The target is a DUF6086 family protein from Streptomyces: MSCYVTIAGKDVWNPANQVGKIFVGQVELVSRILGVESGVEPIIEDECHIDAEKFSAFTSSLSSTVRRTNNFAFRELLQGVLEVCAVLVSRAGSTVSPPVDVPDGLARAMPGFE

The starting binder is an antibody Fv: VH: EVQLVQSGPELKKPGASVKVSCKASGYTFTFYYMNWVRQAPGQGLEWMGWISTSTGKPTYADDFKGRFVFSLDTSVSTAYLQISSLKAEDTAVYYCERGVISPNWGQGTLVTVSS VL: DIQVTQSPSSLSASVGDRVTITCITSTDDNVFVNWYQQKPGKVPKLLISGTAGREPGVPSRFSGSGSGTDFTLTISSLQPEDVATYYCLQHSVFPSTFGQGTKVEIK

Predicted complex (target, then binder):
Amino acid sequence: MSCYVTIAGKDVWNPANQVGKIFVGQVELVSRILGVESGVEPIIEDECHIDAEKFSAFTSSLSSTVRRTNNFAFRELLQGVLEVCAVLVSRAGSTVSPPVDVPDGLARAMPGFE
Amino acid sequence: EVQLVQSGPELKKPGASVKVSCKASGYTFTFYYMNWVRQAPGQGLEWMGWISTSTGKPTYADDFKGRFVFSLDTSVSTAYLQISSLKAEDTAVYYCERGVISPNWGQGTLVTVSS
Amino acid sequence: DIQVTQSPSSLSASVGDRVTITCITSTDDNVFVNWYQQKPGKVPKLLISGTAGREPGVPSRFSGSGSGTDFTLTISSLQPEDVATYYCLQHSVFPSTFGQGTKVEIK
């Protein structure tokens, strides 16, 4: 079973349900740590809606945090969710500042629709 | 530009209540948590806690659990700090502050509590 | 709450001197440590975020460093306009805590 992640009405990612749950949970925790609202809504009936403007601002704040934190373990944990967020922001037609180097193949490992 | 404009100074007697406002402009209010910071005269900064602007859920530092209440009115992009049962030691400048990484500060509100 | 001990409480130095201010936190779970400057009668200003990240417009003489529980703000060559009180802020999962401040003066 999978879920449908949408940004501004556009389907951008179709993860397996457990992957989607991990993503949403990670974003929720990071949102609290940064003090920035993520725009990522709970998964309801296998759907996850994301507010485009909030999510872009959140992802840029996260990018800044990864560059600035001195806690290596926490940076490593943040890097993964940052890269996934950056793919989703790009698919929504927006940009992340500071820019994020996404590993080759990550977008291919994040199947979208059609 | 981002601005946080706070309500004016307050002079109160012990036992009264006060409500400080912090009106935000230049950004979308519901995108960032709002912090409250206290500075007693001649003293350092104290982080009081923050409030989620999307859920309205406050979180308080230990010394501020009780008489201090954070609230919002998102229709006017405004955060509030209410202090009840005022004591002389509540005399301080109270700041609102947006975010943590690149904060914007309000100008501060002096609350004076004296007999 | 995490305890933060900032030292010294005050210092006096000559123009051009290297100044070092330290914060020690009670745990190493910090996400980051910020440094703020507060000039007399003014609101605090963020100088350094994420332990070492200098904010836009902050002079290069200001630097931050540290890891674990020990963090420093360094002013490589003190200038007259640097007279202020400096605060560190630790941020972890929750809550945040300010150091008690360091007042910097010119001799």

Residues are numbered sequentially along each chain. Binder residues are labelled heavy or light, and all others belong to the target. Every structure and binding outcome here is computed, and none has been measured.

The site centres on a helix carrying target R32, I33 and L34, which runs into a loop of G35, V36 and E37. Heavy F31 and heavy Y33 pair their backbones with this loop, while heavy S52, T53 and S54 hydrogen-bond to target E37. The ring of heavy F31 lies against the helical residues E53, K54 and A57. The light chain meets the nonpolar I33 and F74 and a polar stretch from R68 to N71, where light E55 forms a salt bridge with R68. Each trial is made from, and compared with, the best design so far, called the baseline.

Following heavy F31L/Y33F/I101D, the target is predicted to be bound less well than by the starting design. The substitutions remove the ring beside E53, K54 and A57, take a hydroxyl from the ring over the G35 loop, and put a charge where heavy I101 touches T65. The variant cannot be placed reliably on the target, and no single substitution can be blamed.

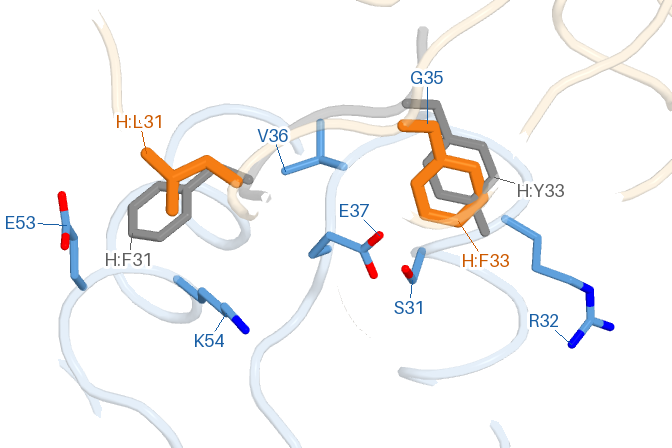
Heavy Y33F and F31L are shown near target G35, E37 and K54, with old side chains gray, new ones orange and target residues blue. Dashes in these pictures mark polar contacts in a single prediction; the description keeps to bonds found in a majority of the models.

Per the model, binding after heavy F31Q moves downward. A flexible amide replaces the ring resting on E53, K54 and A57, and no dependable complex emerges. The starting interface may rely on that ring's packing to stay seated.

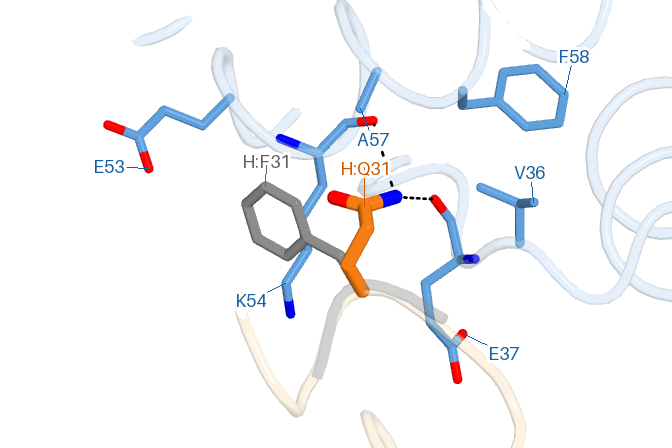
Heavy F31Q is shown with target E37, E53, K54 and A57.

The heavy Y33N variant is dropped, with weaker predicted binding. Tyrosine covers G35, V36 and E37 while its backbone bonds to G35. Asparagine probably offers too little surface to cover this loop, although its own contacts cannot be established.

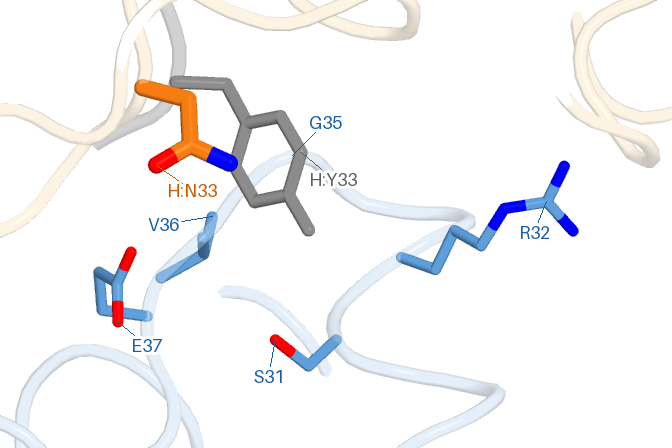
Heavy Y33N is shown beside target G35, V36 and E37.

Predicted binding after light V31L/H91R/F94D is improved, and this variant becomes the baseline. Light L31 keeps valine's contacts with I33 and F74 but loses a backbone hydrogen bond to T69. Where histidine leans on I33 and bonds to its backbone, light R91 bonds to the backbones of both R32 and I33. Light D94 gives up phenylalanine's packing against R32 and finds no steady partner. Arginine's several donors suit the carbonyls exposed at a helix end, a plausible source of the gain, but the trial does not separate the three substitutions.

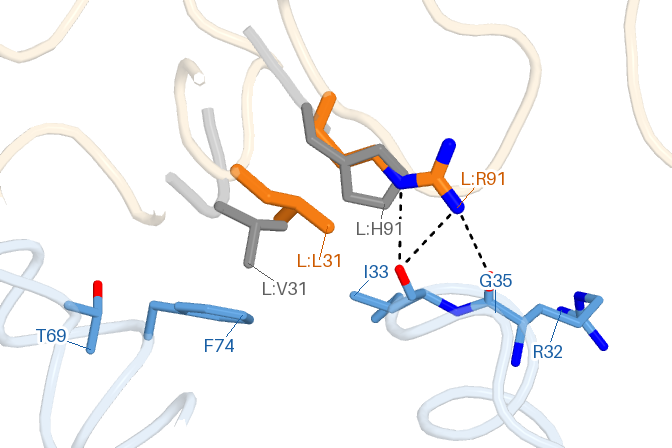
Light V31L and H91R are shown with target R32, I33, T69 and F74.

In the calculations, heavy T30S/S54P with light L31F appears to compromise binding severely. Heavy T30 only grazes the target, but heavy S54 hydrogen-bonds to E37 through the backbone and also to K54, and light L31 fits against I33 and F74. Proline lacks a backbone NH, and phenylalanine may crowd the nonpolar patch. Either could explain why no reliable complex is found.

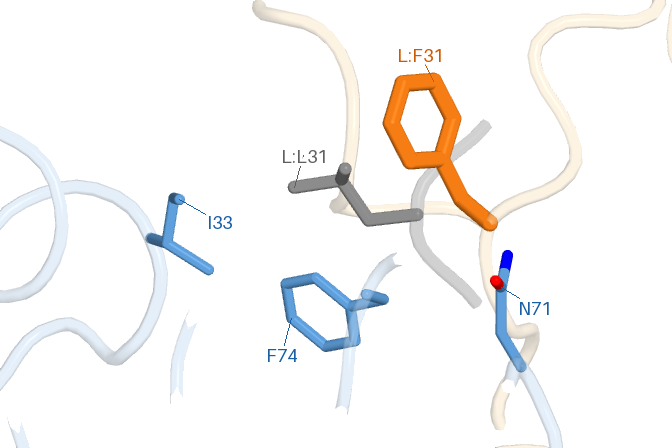
Light L31F is shown near target I33, N71 and F74, with the variant laid onto the earlier design's pose.

Light G50P is predicted to strengthen binding and is carried forward. Glycine scarcely reaches R68, T69 and N70, whereas the proline ring rests against R68 and T69. Nearby, light S49 trades its hydrogen bond to R68 for a backbone one, and light R54 adds another. Light D94 gains a salt bridge with R32, while light F32 loses contact with F74. Proline probably both adds surface and stiffens CDR-L2 in a shape that suits R68.

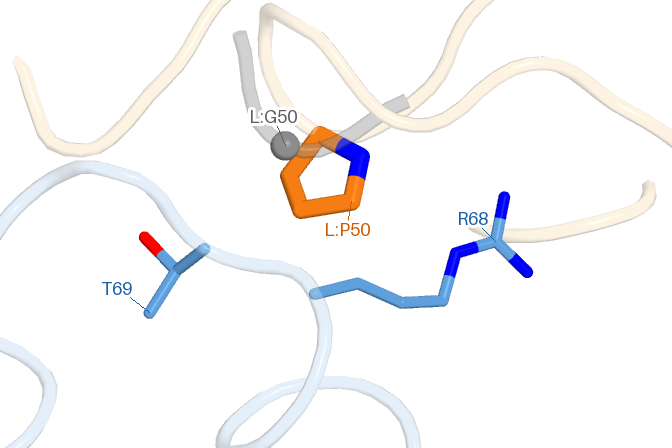
Light G50P is shown beside target R68 and T69.

Following light T51Y, the target is expected to be bound far less well than by the baseline. Threonine sits against N70, while tyrosine reaches I33, T65 and F74 and pairs its backbone with T69. Light F32 regains F74, but light L31 loses both I33 and F74, and heavy W50 loses G35. The large ring seems to displace an existing partner from the nonpolar patch, so its new contacts come at the expense of the wider fit.

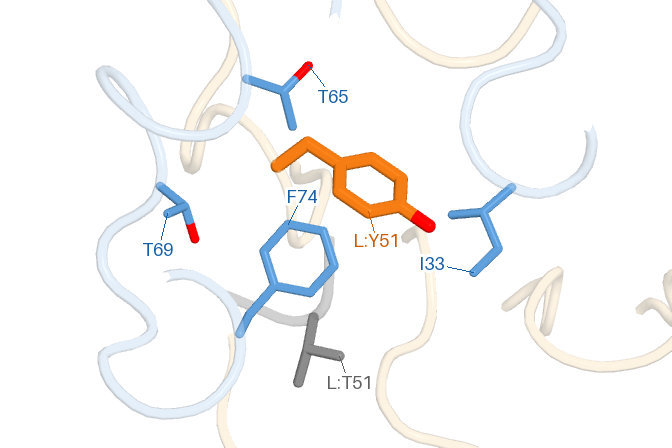
Light T51Y is shown with target I33, T65, T69 and F74, with the old binder laid onto the new pose.

After heavy F31L/Y33F/V100F, modelled binding falls below the baseline. Heavy L31 keeps K54 and A57 but lets go of E53. Heavy F33 retains tyrosine's contacts and adds S31, and heavy F100 touches L34 as valine does. Elsewhere, light F32 moves onto I33 and F74, while light L31 loses F74, heavy W50 loses G35 and light G66 loses its bond to N70. The cost may lie in this scattered rearrangement, which cannot be traced to one substitution.

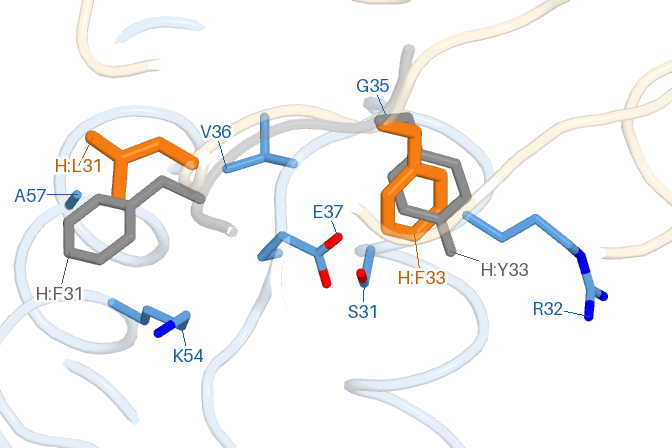
Heavy Y33F and F31L are shown with target S31, G35, E37, K54 and A57.

The variant combining heavy T30L/F31Y with light E55D is dropped, its predicted binding being far weaker. Heavy L30 remains as peripheral as threonine, heavy Y31 keeps the ring's contacts and adds a hydrogen bond to E53, and light D55 still pairs with R68. Heavy I101 loses a contact with S61, while the light chain gains packing on F74 and N70. These contacts do not explain so large a decline.

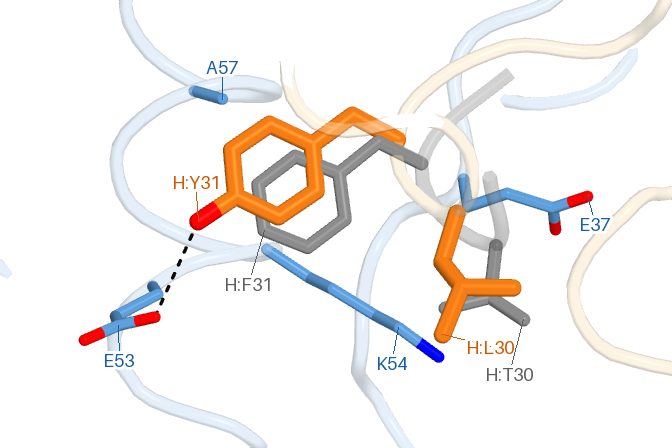
Heavy F31Y and T30L are shown near target E37, E53, K54 and A57.

Computed binding after heavy S54N is about unchanged, and the baseline stands. Asparagine keeps the backbone hydrogen bond and packing with E37, exchanging serine's other bond to E37 for one to K54. Heavy I101 parts from S61, and the salt bridge between light D94 and R32 lapses. Either small polar residue seems acceptable here.

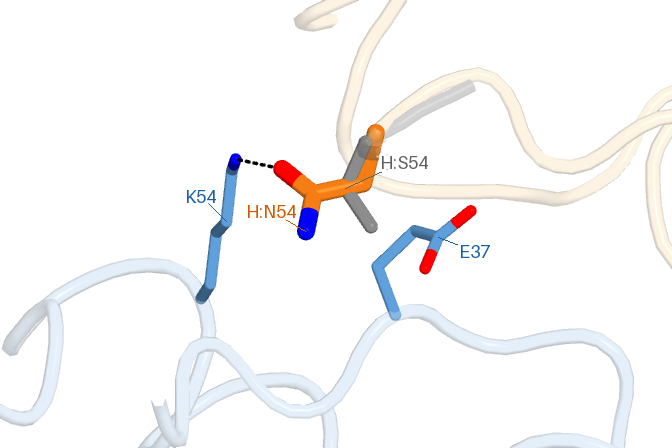
Heavy S54N is shown with target E37 and K54.

In the model, heavy Y33S/S52H with light S49E appears to weaken binding greatly. The substitutions remove the ring covering R32 and the G35 loop, enlarge a serine that bonds to E37, and add a charge at a framework position that makes a backbone bond with R68. With no trustworthy structure for the variant, the lost ring is a reasonable suspect, but the other changes may contribute.

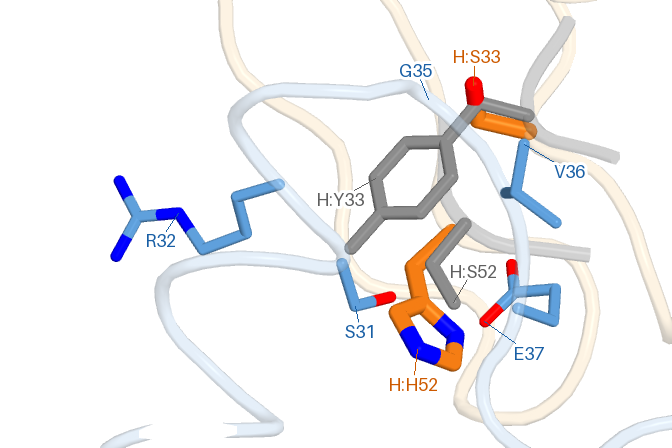
Heavy Y33S and S52H are shown near target R32, G35 and E37, with the variant laid onto the earlier design's pose.

Heavy F31Q, tried again on the present baseline, is predicted to strengthen binding and is kept. Glutamine gives up the ring's contact with E53 but preserves the backbone pairing with E37 and the packing against K54 and A57. It adds hydrogen bonds to the backbones of E37 and K54, and heavy T30 now bonds to K54 too, although heavy Y33 loses V36 and heavy I101 loses S61. Only the light chain differs from the earlier, unfavourable F31Q trial. Its substitutions may hold the Fv steadily enough for directional hydrogen bonds to repay the loss of the ring.

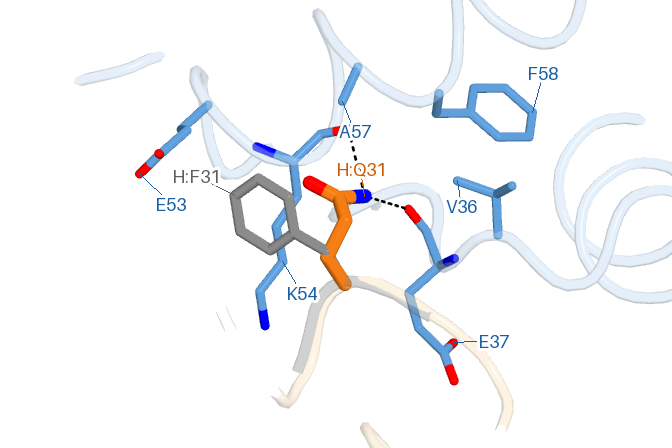
Heavy F31Q is shown among target E37, E53, K54 and A57.

Following heavy Y33F/S102E with light G53S, the target is predicted to be held far more weakly. Heavy Y33 loses its hydroxyl, heavy S102, which has no stable target contact, becomes acidic, and light G53, whose backbone bonds to R68, acquires a side chain. The variant's placement is too uncertain to show which change matters.

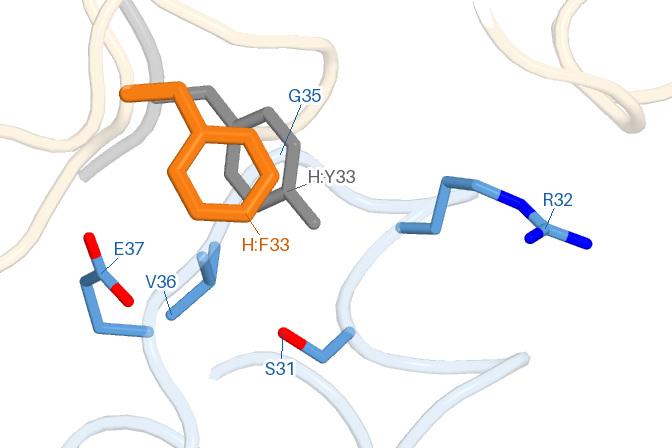
Heavy Y33F is shown beside target R32, G35 and E37.

With light G53S alone, modelled binding moves sharply downward, again without a credible complex. This substitution could therefore account for the preceding result by itself. Glycine permits backbone angles and close approaches that other residues resist, and CDR-L2 may need that freedom to present its backbone to R68.

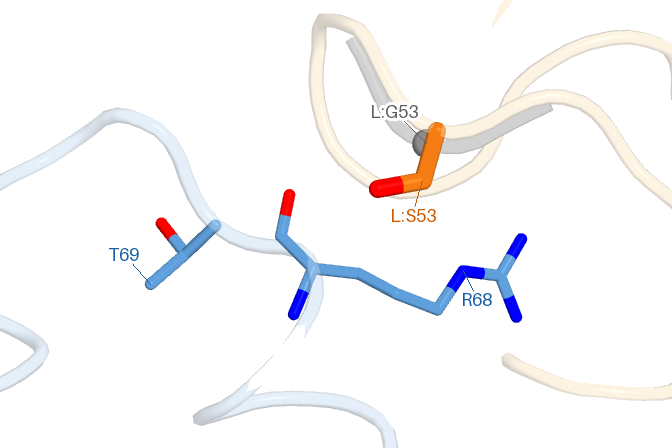
Light G53S is shown near target R68 and T69, with the variant laid onto the earlier design's pose.

The heavy T30A variant is set aside, as it is predicted to bind less well. Alanine lacks the hydroxyl available for bonding to K54 and only brushes that residue and E37. A new backbone hydrogen bond between light V93 and R32 apparently does not compensate.

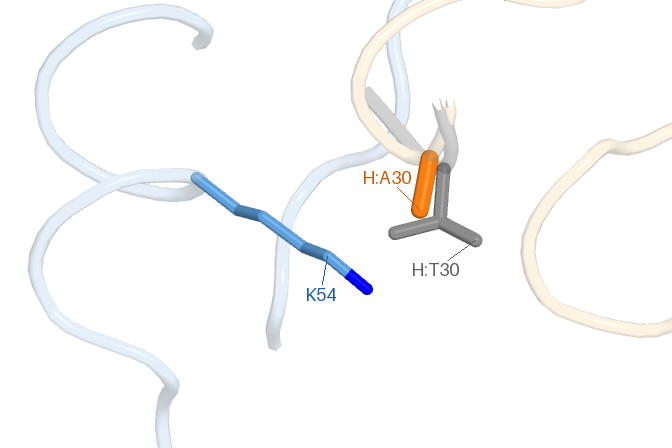
Heavy T30A is shown with target K54.

Predicted binding after heavy Y33G is greatly reduced, and the variant finds no well-defined position on the target. Glycine could in principle keep the backbone bond to G35, but it has nothing to lay against R32, G35 and E37 and may loosen CDR-H1. As with asparagine, the result suggests that the ring itself matters.

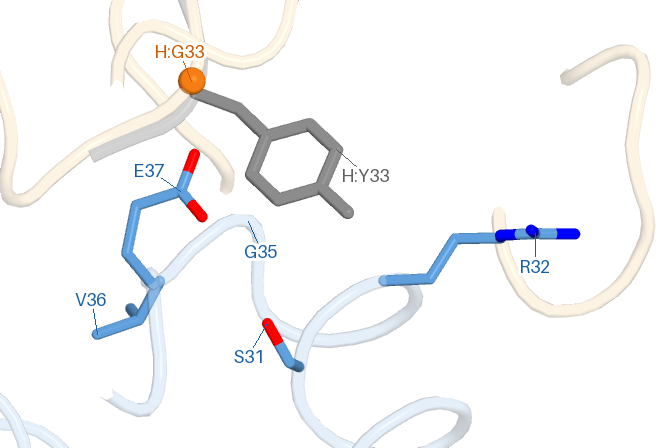
Heavy Y33G is shown near target R32, G35 and E37.

The best design overall carries heavy F31Q and light V31L/G50P/H91R/F94D. It is predicted to bind far better than the starting design, with moderate confidence in the modelled interface.

Its sequence is: VH: EVQLVQSGPELKKPGASVKVSCKASGYTFTQYYMNWVRQAPGQGLEWMGWISTSTGKPTYADDFKGRFVFSLDTSVSTAYLQISSLKAEDTAVYYCERGVISPNWGQGTLVTVSS VL: DIQVTQSPSSLSASVGDRVTITCITSTDDNLFVNWYQQKPGKVPKLLISPTAGREPGVPSRFSGSGSGTDFTLTISSLQPEDVATYYCLQRSVDPSTFGQGTKVEIK

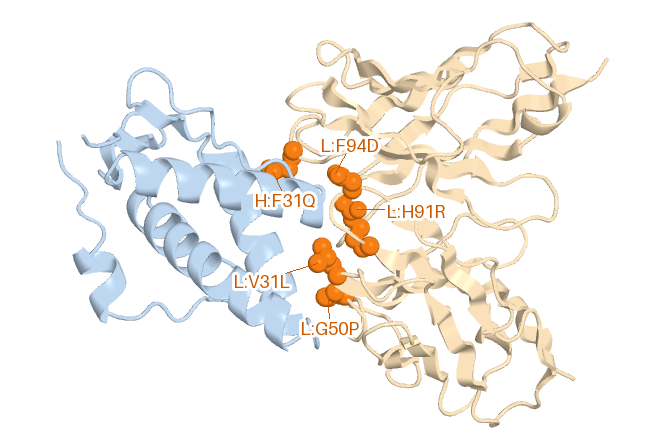
The whole final complex is shown with the target pale blue, the binder pale orange and the side chains that differ from the start as orange spheres.

On the heavy chain, the predictions favour backbone pairing with the target's G35 to E37 loop, covered by tyrosine at heavy 33. Small polar residues at heavy 52 to 54 surround E37, with serine and asparagine about equal at heavy 54. Threonine at heavy 30 and glutamine at heavy 31 engage K54, though glutamine is favoured only alongside the revised light chain.

On the light chain, the predictions favour proline at light 50, threonine at light 51 and glycine at light 53 against target R68 to N70, with light E55 supplying the opposite charge to R68. Leucine at light 31 on I33 and F74, arginine at light 91 on the helix backbone, and aspartate at light 94 beside R32 are supported as a set.

The predictions argue against shrinking heavy 33, removing the hydroxyl at heavy 30, placing a large ring at light 51 or adding even serine's small side chain at light 53. New contacts alone do not ensure a predicted gain, and each needs weighing against what it disturbs across both chains.